# Substitutions in a nanobody against a DUF4440 domain-containing protein

The target was a DUF4440 domain-containing protein from Alphaproteobacteria.

Target sequence: MDLIERAQAEVINRHDFFVEWFTGRAGEKDMEVSARAFAPDMLMIEPDGKMIRAGEIVGMITAARGKRPADFEIRVELVAARQIGNDIALVTYDEHQVIDGQKTARRSSAVFSADPEAPEGVVWRQLQETWITT

Starting nanobody, numbered sequentially rather than by an antibody scheme: QLQLVESGGGLVQAGGSLRLSCTASGFVSIMGWFRQGPGKEREFVASIRSYKGRTYYADSVKGRFTISRDNAKNTLYLQMNSLKSEDTAVYYCATRYYINGALTDPEKVDYWGKGTRVTVSS

A model of the two together, with the target as the first chain:
């Protein structure tokens, strides 16, 4: 798989893990594996502009185990992807969630670099999310 | 637009084997096989998630059918062994938009392939 294909697979597979984790169907070993997907210097920007660093990201995910209802669902729609140089992939995707029947959507821009030790061979370097409103 | 293209159907004698393939035009989280026999409704056969390769099987095919996927090729496979006349059906590749558990309910499928015919002769 090339770099873009690995980054796209990572986006989809990580959100599959999130569904299992936030509904309480995944174990701590799955979290240990998933934590290796995030670069030590990863930066996340939430839709309200709040910045969160990699340690906080893993901590937030860890603490949220089982906090979503059983009907929690995610749909990932890959919008665009491109490679920059040999080692960087940029992926734009939409994330649709259902929580207790309520729907939300956000558009995300994510930066990945190659890392053969990561679960899908890439690590998240940066993520910025923007609400999609009607 | 996501497209699903099945292949590998054919005529086979009971007890024989057949391998179906389905190629998706893009990466998807969950893929599955359903089938529709003569005069019957579409029924679940098997599904597989991309994450950790978790598989699900209908009771009627457990131990005889094996689902697998090659994520690099966006390709789904169904290895069918020990075929019986009741396995005669059109086999459909399927996927859905939202991720939650197994893909077992035909009413929750969002994309269907065109199908590939499998006929098991006595």

Every structure and outcome described here was computed, and none was confirmed by experiment.

Mutant 1. The R49S substitution reduced predicted affinity for the target. In the starting design, binder R49 formed salt bridges with D16 and E20, acidic residues one turn apart on a target helix. With serine there, the nanobody could not be placed reliably on the target. A short, neutral side chain probably had neither the reach nor the charge to replace arginine, and the starting design remained the incumbent.

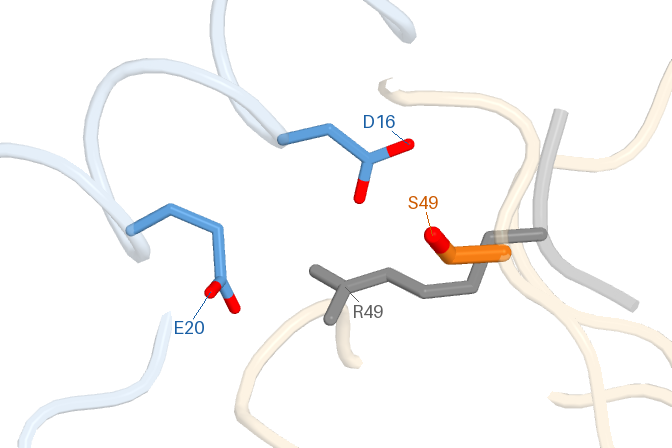
R49S beside target D16 and E20, with the old side chain in gray, the new one in orange and target residues in blue. In every panel, a dashed line is a polar contact in that particular model; the discussion ignores those that don't recur across predictions.

Mutant 2. When the binder took on I99V, the result was a large improvement in predicted binding. Binder I99 had rested against target D16 and V19, with a backbone hydrogen bond to target I74. Valine kept that bond and nestled among target I12, H15, D16, I74 and V76, suggesting that a branched side chain one carbon smaller fitted better between helix and strand. Binder N100 picked up the contact with V19, while binder S29 lost its hydrogen bond to target D16. I99V was carried forward in the new incumbent.

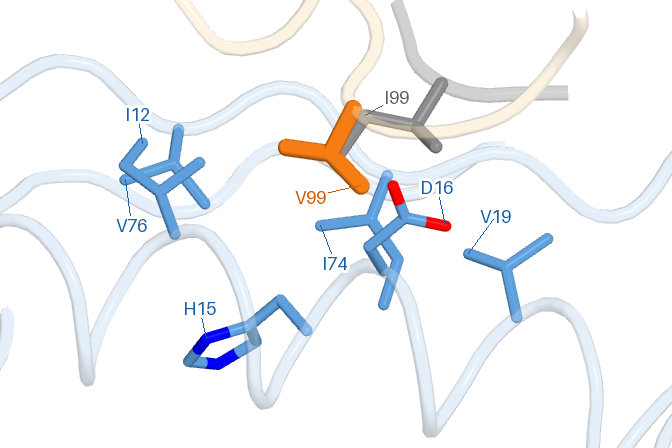
I99V among target I12, H15, D16, V19, I74 and V76.

Mutant 3. Introducing V99A+N100G into the binder sharply decreased its computed affinity. Alanine retained the backbone bond to target I74 and still touched H15 and D16, but gave up the hydrophobic packing against I12, I74 and V76. Binder N100 had hydrogen-bonded to target D16, E20 and R25, whereas glycine offered only a backbone bond to D16. Either loss could have mattered, and this mutant alone could not separate them.

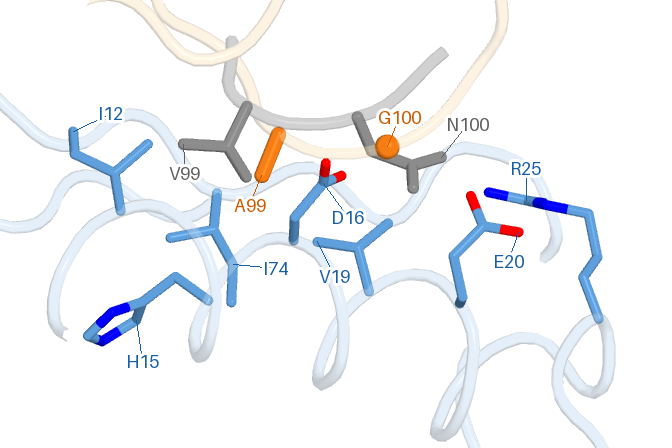
V99A+N100G with target I12, H15, D16, V19, E20, R25 and I74.

Mutant 4. K52H was strongly unfavorable for predicted binding. In the incumbent, binder K52 made a salt bridge with target D30, while the mutant yielded no trustworthy arrangement of the complex. Histidine is shorter than lysine and mostly uncharged at neutral pH, so it was probably a poor partner for the aspartate.

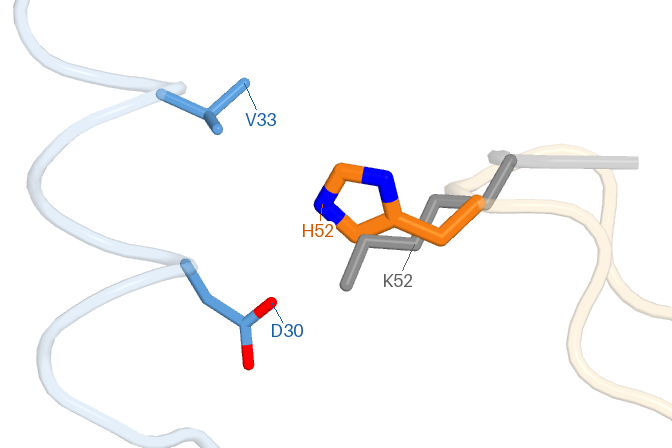
K52H near target D30 and V33.

Mutant 5. The computed outcome of K52H+R54Y was a greatly destabilized complex. Besides removing the lysine that paired with target D30, it removed binder R54, which formed a salt bridge with target E20 in the incumbent. No dependable binding mode emerged. Tyrosine did not rescue the histidine substitution, consistent with this acidic surface needing positively charged partners.

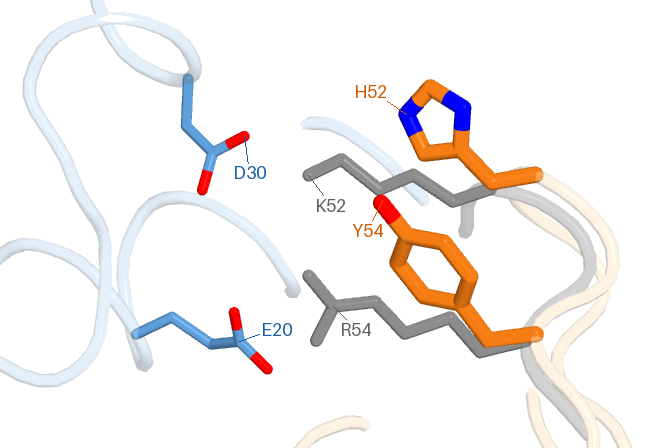
K52H+R54Y laid onto the incumbent's pose, with target E20 and D30.

Mutant 6. Under Y51I, interaction with the target was predicted to be heavily disfavored. Binder Y51 had lain against N13, D16 and F17 on the target helix, with its backbone hydrogen-bonded to N13. The isoleucine mutant had no well-defined position on the target. Hydrophobicity alone seemed insufficient here, perhaps because a branched chain could not cover the helix as a flat ring did.

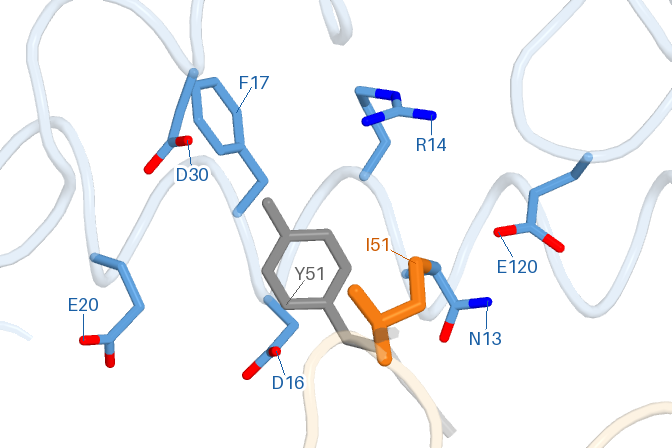
Y51I with surrounding target residues, including N13, D16, F17 and E20.

Mutant 7. The Y51G+Y98S substitutions greatly reduced expected affinity. They stripped away the ring that lay on the target helix along with that of binder Y98, which had leaned on target strand residues E73, I74 and R75. The resulting complex was too uncertain to interpret. Lost packing was a plausible cause, although the blame could not be divided between the positions.

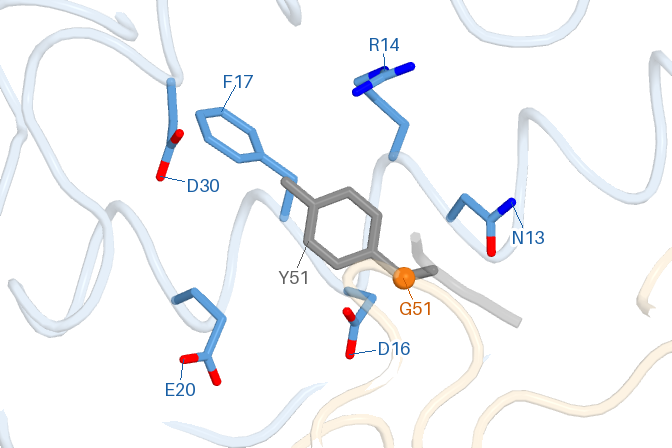
The Y51G substitution with target N13, R14, D16, F17, E20 and D30.

Mutant 8. Giving the binder Y51W+Y98W resulted in a loss of predicted binding. Binder W51 touched target D16, F17, E20 and D30 but no longer engaged N13. Binder W98 kept the tyrosine's contacts and extended to target H96, Q97 and V98. Meanwhile, binder V99 lost its hold on target I12 and V76. The larger rings may have gained surface at the expense of a close fit nearby, and the incumbent stayed.

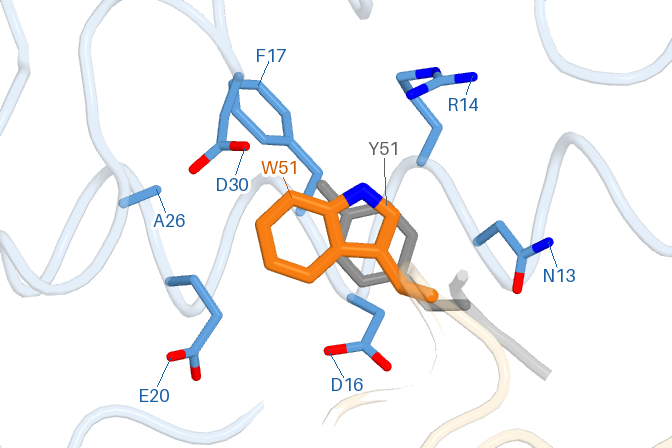
The Y51W substitution with target residues including N13, D16, F17, E20 and D30.

Mutant 9. Introducing F27M decreased modelled affinity by a wide margin. Binder F27 had covered target A9 and I12, whereas methionine reached only A9. Elsewhere, binder Y51 lost its backbone bond to target N13, and binder V99 no longer packed against target I74 and V76. The rigid phenyl ring may therefore have helped to seat the other binding loops as well.

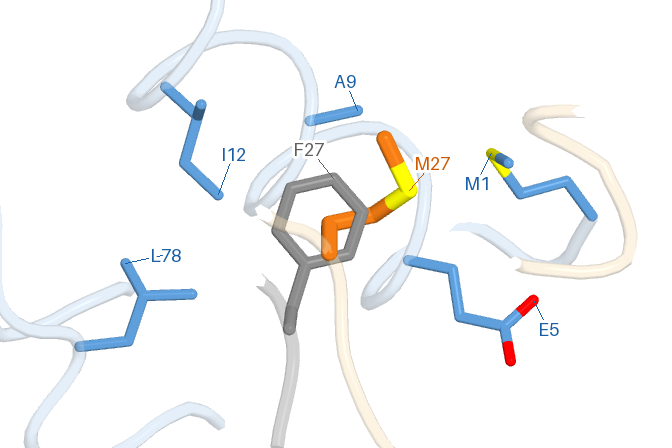
F27M near target M1, E5, A9, I12 and L78.

Mutant 10. Y51N was highly unfavorable for computed binding. The tyrosine's contacts with target N13, D16 and F17 gave way to a complex with no reliable geometry. Asparagine can form hydrogen bonds, but its small amide presumably could not replace the broad face of a ring.

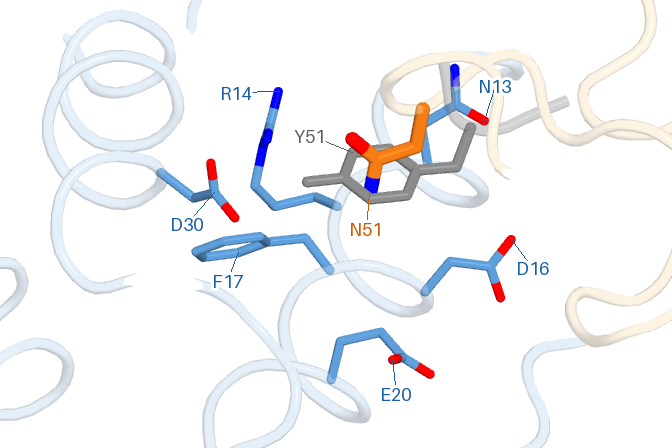
Y51N with target N13, R14, D16, F17, E20 and D30.

Mutant 11. The predicted outcome of Y51T was severe destabilization of the complex. Threonine preserved a hydroxyl group but lacked the ring that had rested on the target helix, and the nanobody's placement again became uncertain. Together with the isoleucine and asparagine mutants, this pointed to the size and shape of tyrosine as its useful features.

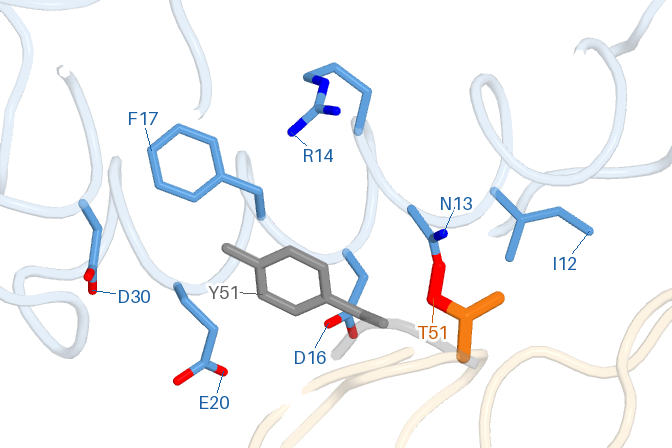
Y51T with target residues including I12, N13, D16 and F17.

Mutant 12. Under R96G+Y97F, interaction with the target was predicted to be strongly favored. Binder R96 had formed a salt bridge with target E73, and glycine made no consistent contact in its place. However, where binder Y97 had touched only target R75, F97 lay against R75 and E77 and formed a backbone-to-backbone hydrogen bond with V76. Binder F27 also gained contact with target Q8, and binder S29 with target I12. Glycine's flexibility or the removal of the tyrosine hydroxyl may have let the loop settle along the strand, but neither substitution was tested alone. Both joined I99V in the new incumbent.

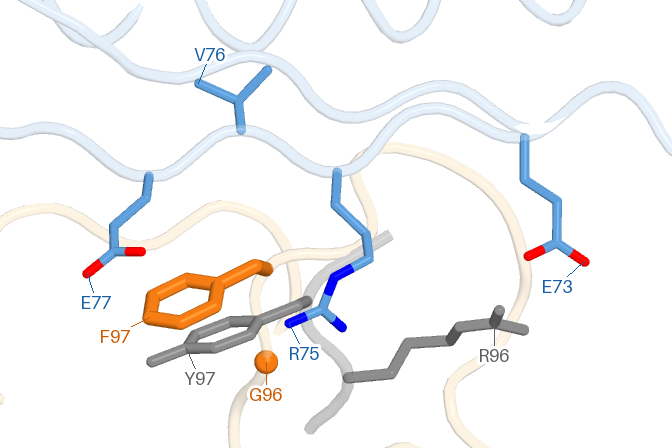
R96G+Y97F beside target E73, R75, V76 and E77.

Mutant 13. The F27Q+Y51Q substitutions steeply reduced predicted affinity. In the new incumbent, binder F27 sat against target Q8, A9, I12 and L78, while binder Y51 still covered target N13, D16 and F17. With flexible, polar glutamines replacing both rings, no convincing complex was found. This agreed with the earlier losses at each position, though it isolated neither.

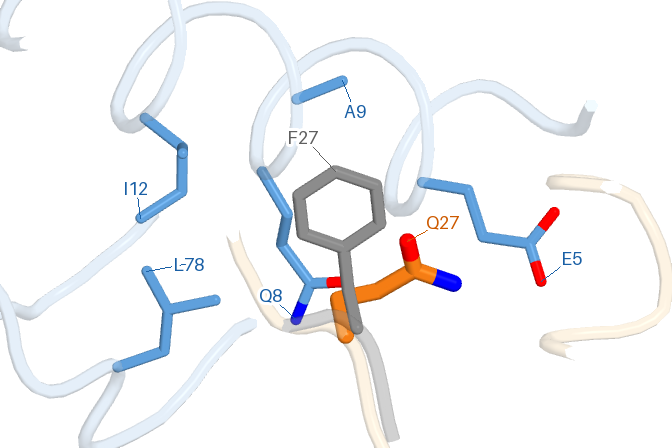
The F27Q substitution, with the mutant laid onto the incumbent's pose, near target E5, Q8, A9, I12 and L78.

Mutant 14. When the binder took on Y51V, the result was a large loss of modelled binding. Valine touched target A9, I12 and N13, about a helical turn from the tyrosine's site. Binder R49 lost its salt bridges to target D16 and E20, and binder F27 lost contact with target A9. Without the ring, the nanobody appeared to have shifted along the helix.

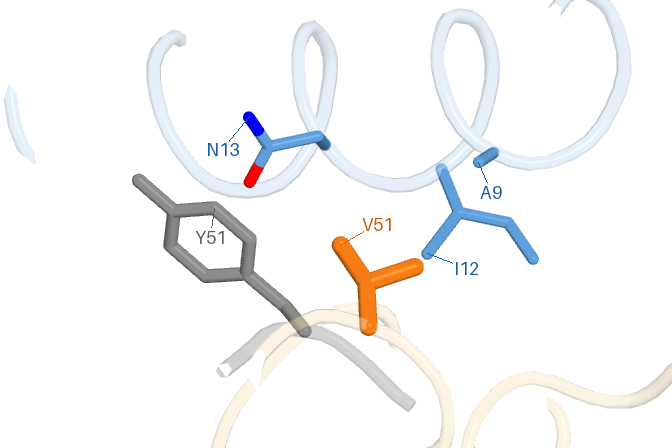
Y51V with the incumbent laid onto the mutant's pose, near target A9, I12 and N13.

Mutant 15. Introducing N100G left predicted affinity about unchanged, and the incumbent was retained. Binder N100 had hydrogen-bonded to target D16, E20 and R25 and touched V19. Glycine bonded to D16 and R25 through its backbone, which may have compensated for the missing side chain. This suggested that V99A caused most of the damage in mutant 3, although the loop had since changed at positions 96 and 97.

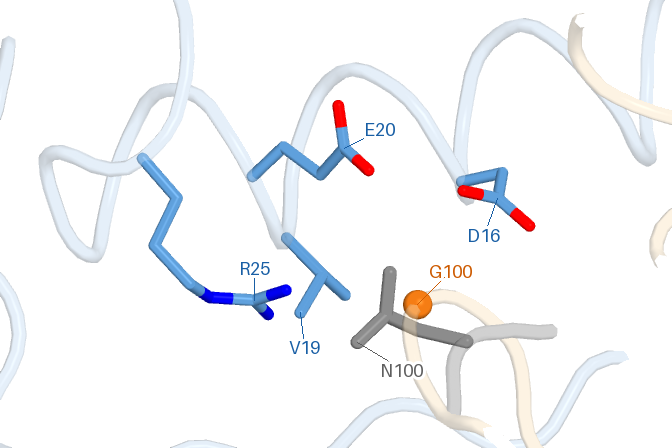
N100G with target D16, V19, E20 and R25.

The best design overall was mutant 12, which carried R96G+Y97F+I99V and was predicted to bind far better than the starting nanobody.

Final sequence: QLQLVESGGGLVQAGGSLRLSCTASGFVSIMGWFRQGPGKEREFVASIRSYKGRTYYADSVKGRFTISRDNAKNTLYLQMNSLKSEDTAVYYCATGFYVNGALTDPEKVDYWGKGTRVTVSS

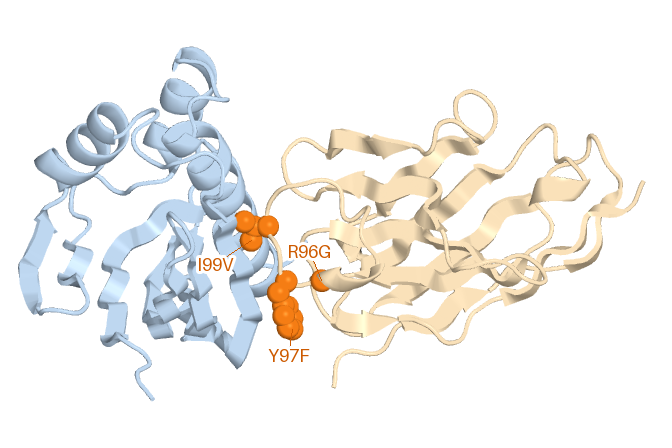
The whole final complex, with the target in pale blue, the binder in pale orange and the R96G+Y97F+I99V substitutions as orange spheres.

Taken together, the predictions favored a binder that engaged both the target helix and the neighboring strand. Along the helix, they favored phenylalanine at binder position 27, against target A9 and I12, and tyrosine at 51, against target N13, D16 and F17. They also favored long, positively charged side chains, with binder R49 facing target D16 and E20 and binder K52 facing target D30.

Between helix and strand, valine suited binder position 99 better than isoleucine and probably better than alanine. Along the strand, the favored loop combined G96 with F97, kept Y98, and made backbone bonds to target I74 and V76. Binder K108 and D110 also paired with target E73 and R75, respectively, though neither was varied, and position 100 accepted asparagine or glycine. The predictions argued against removing the charge at 49 or 52, placing non-aromatic residues at 27 or 51, and enlarging 51 and 98 together to tryptophan.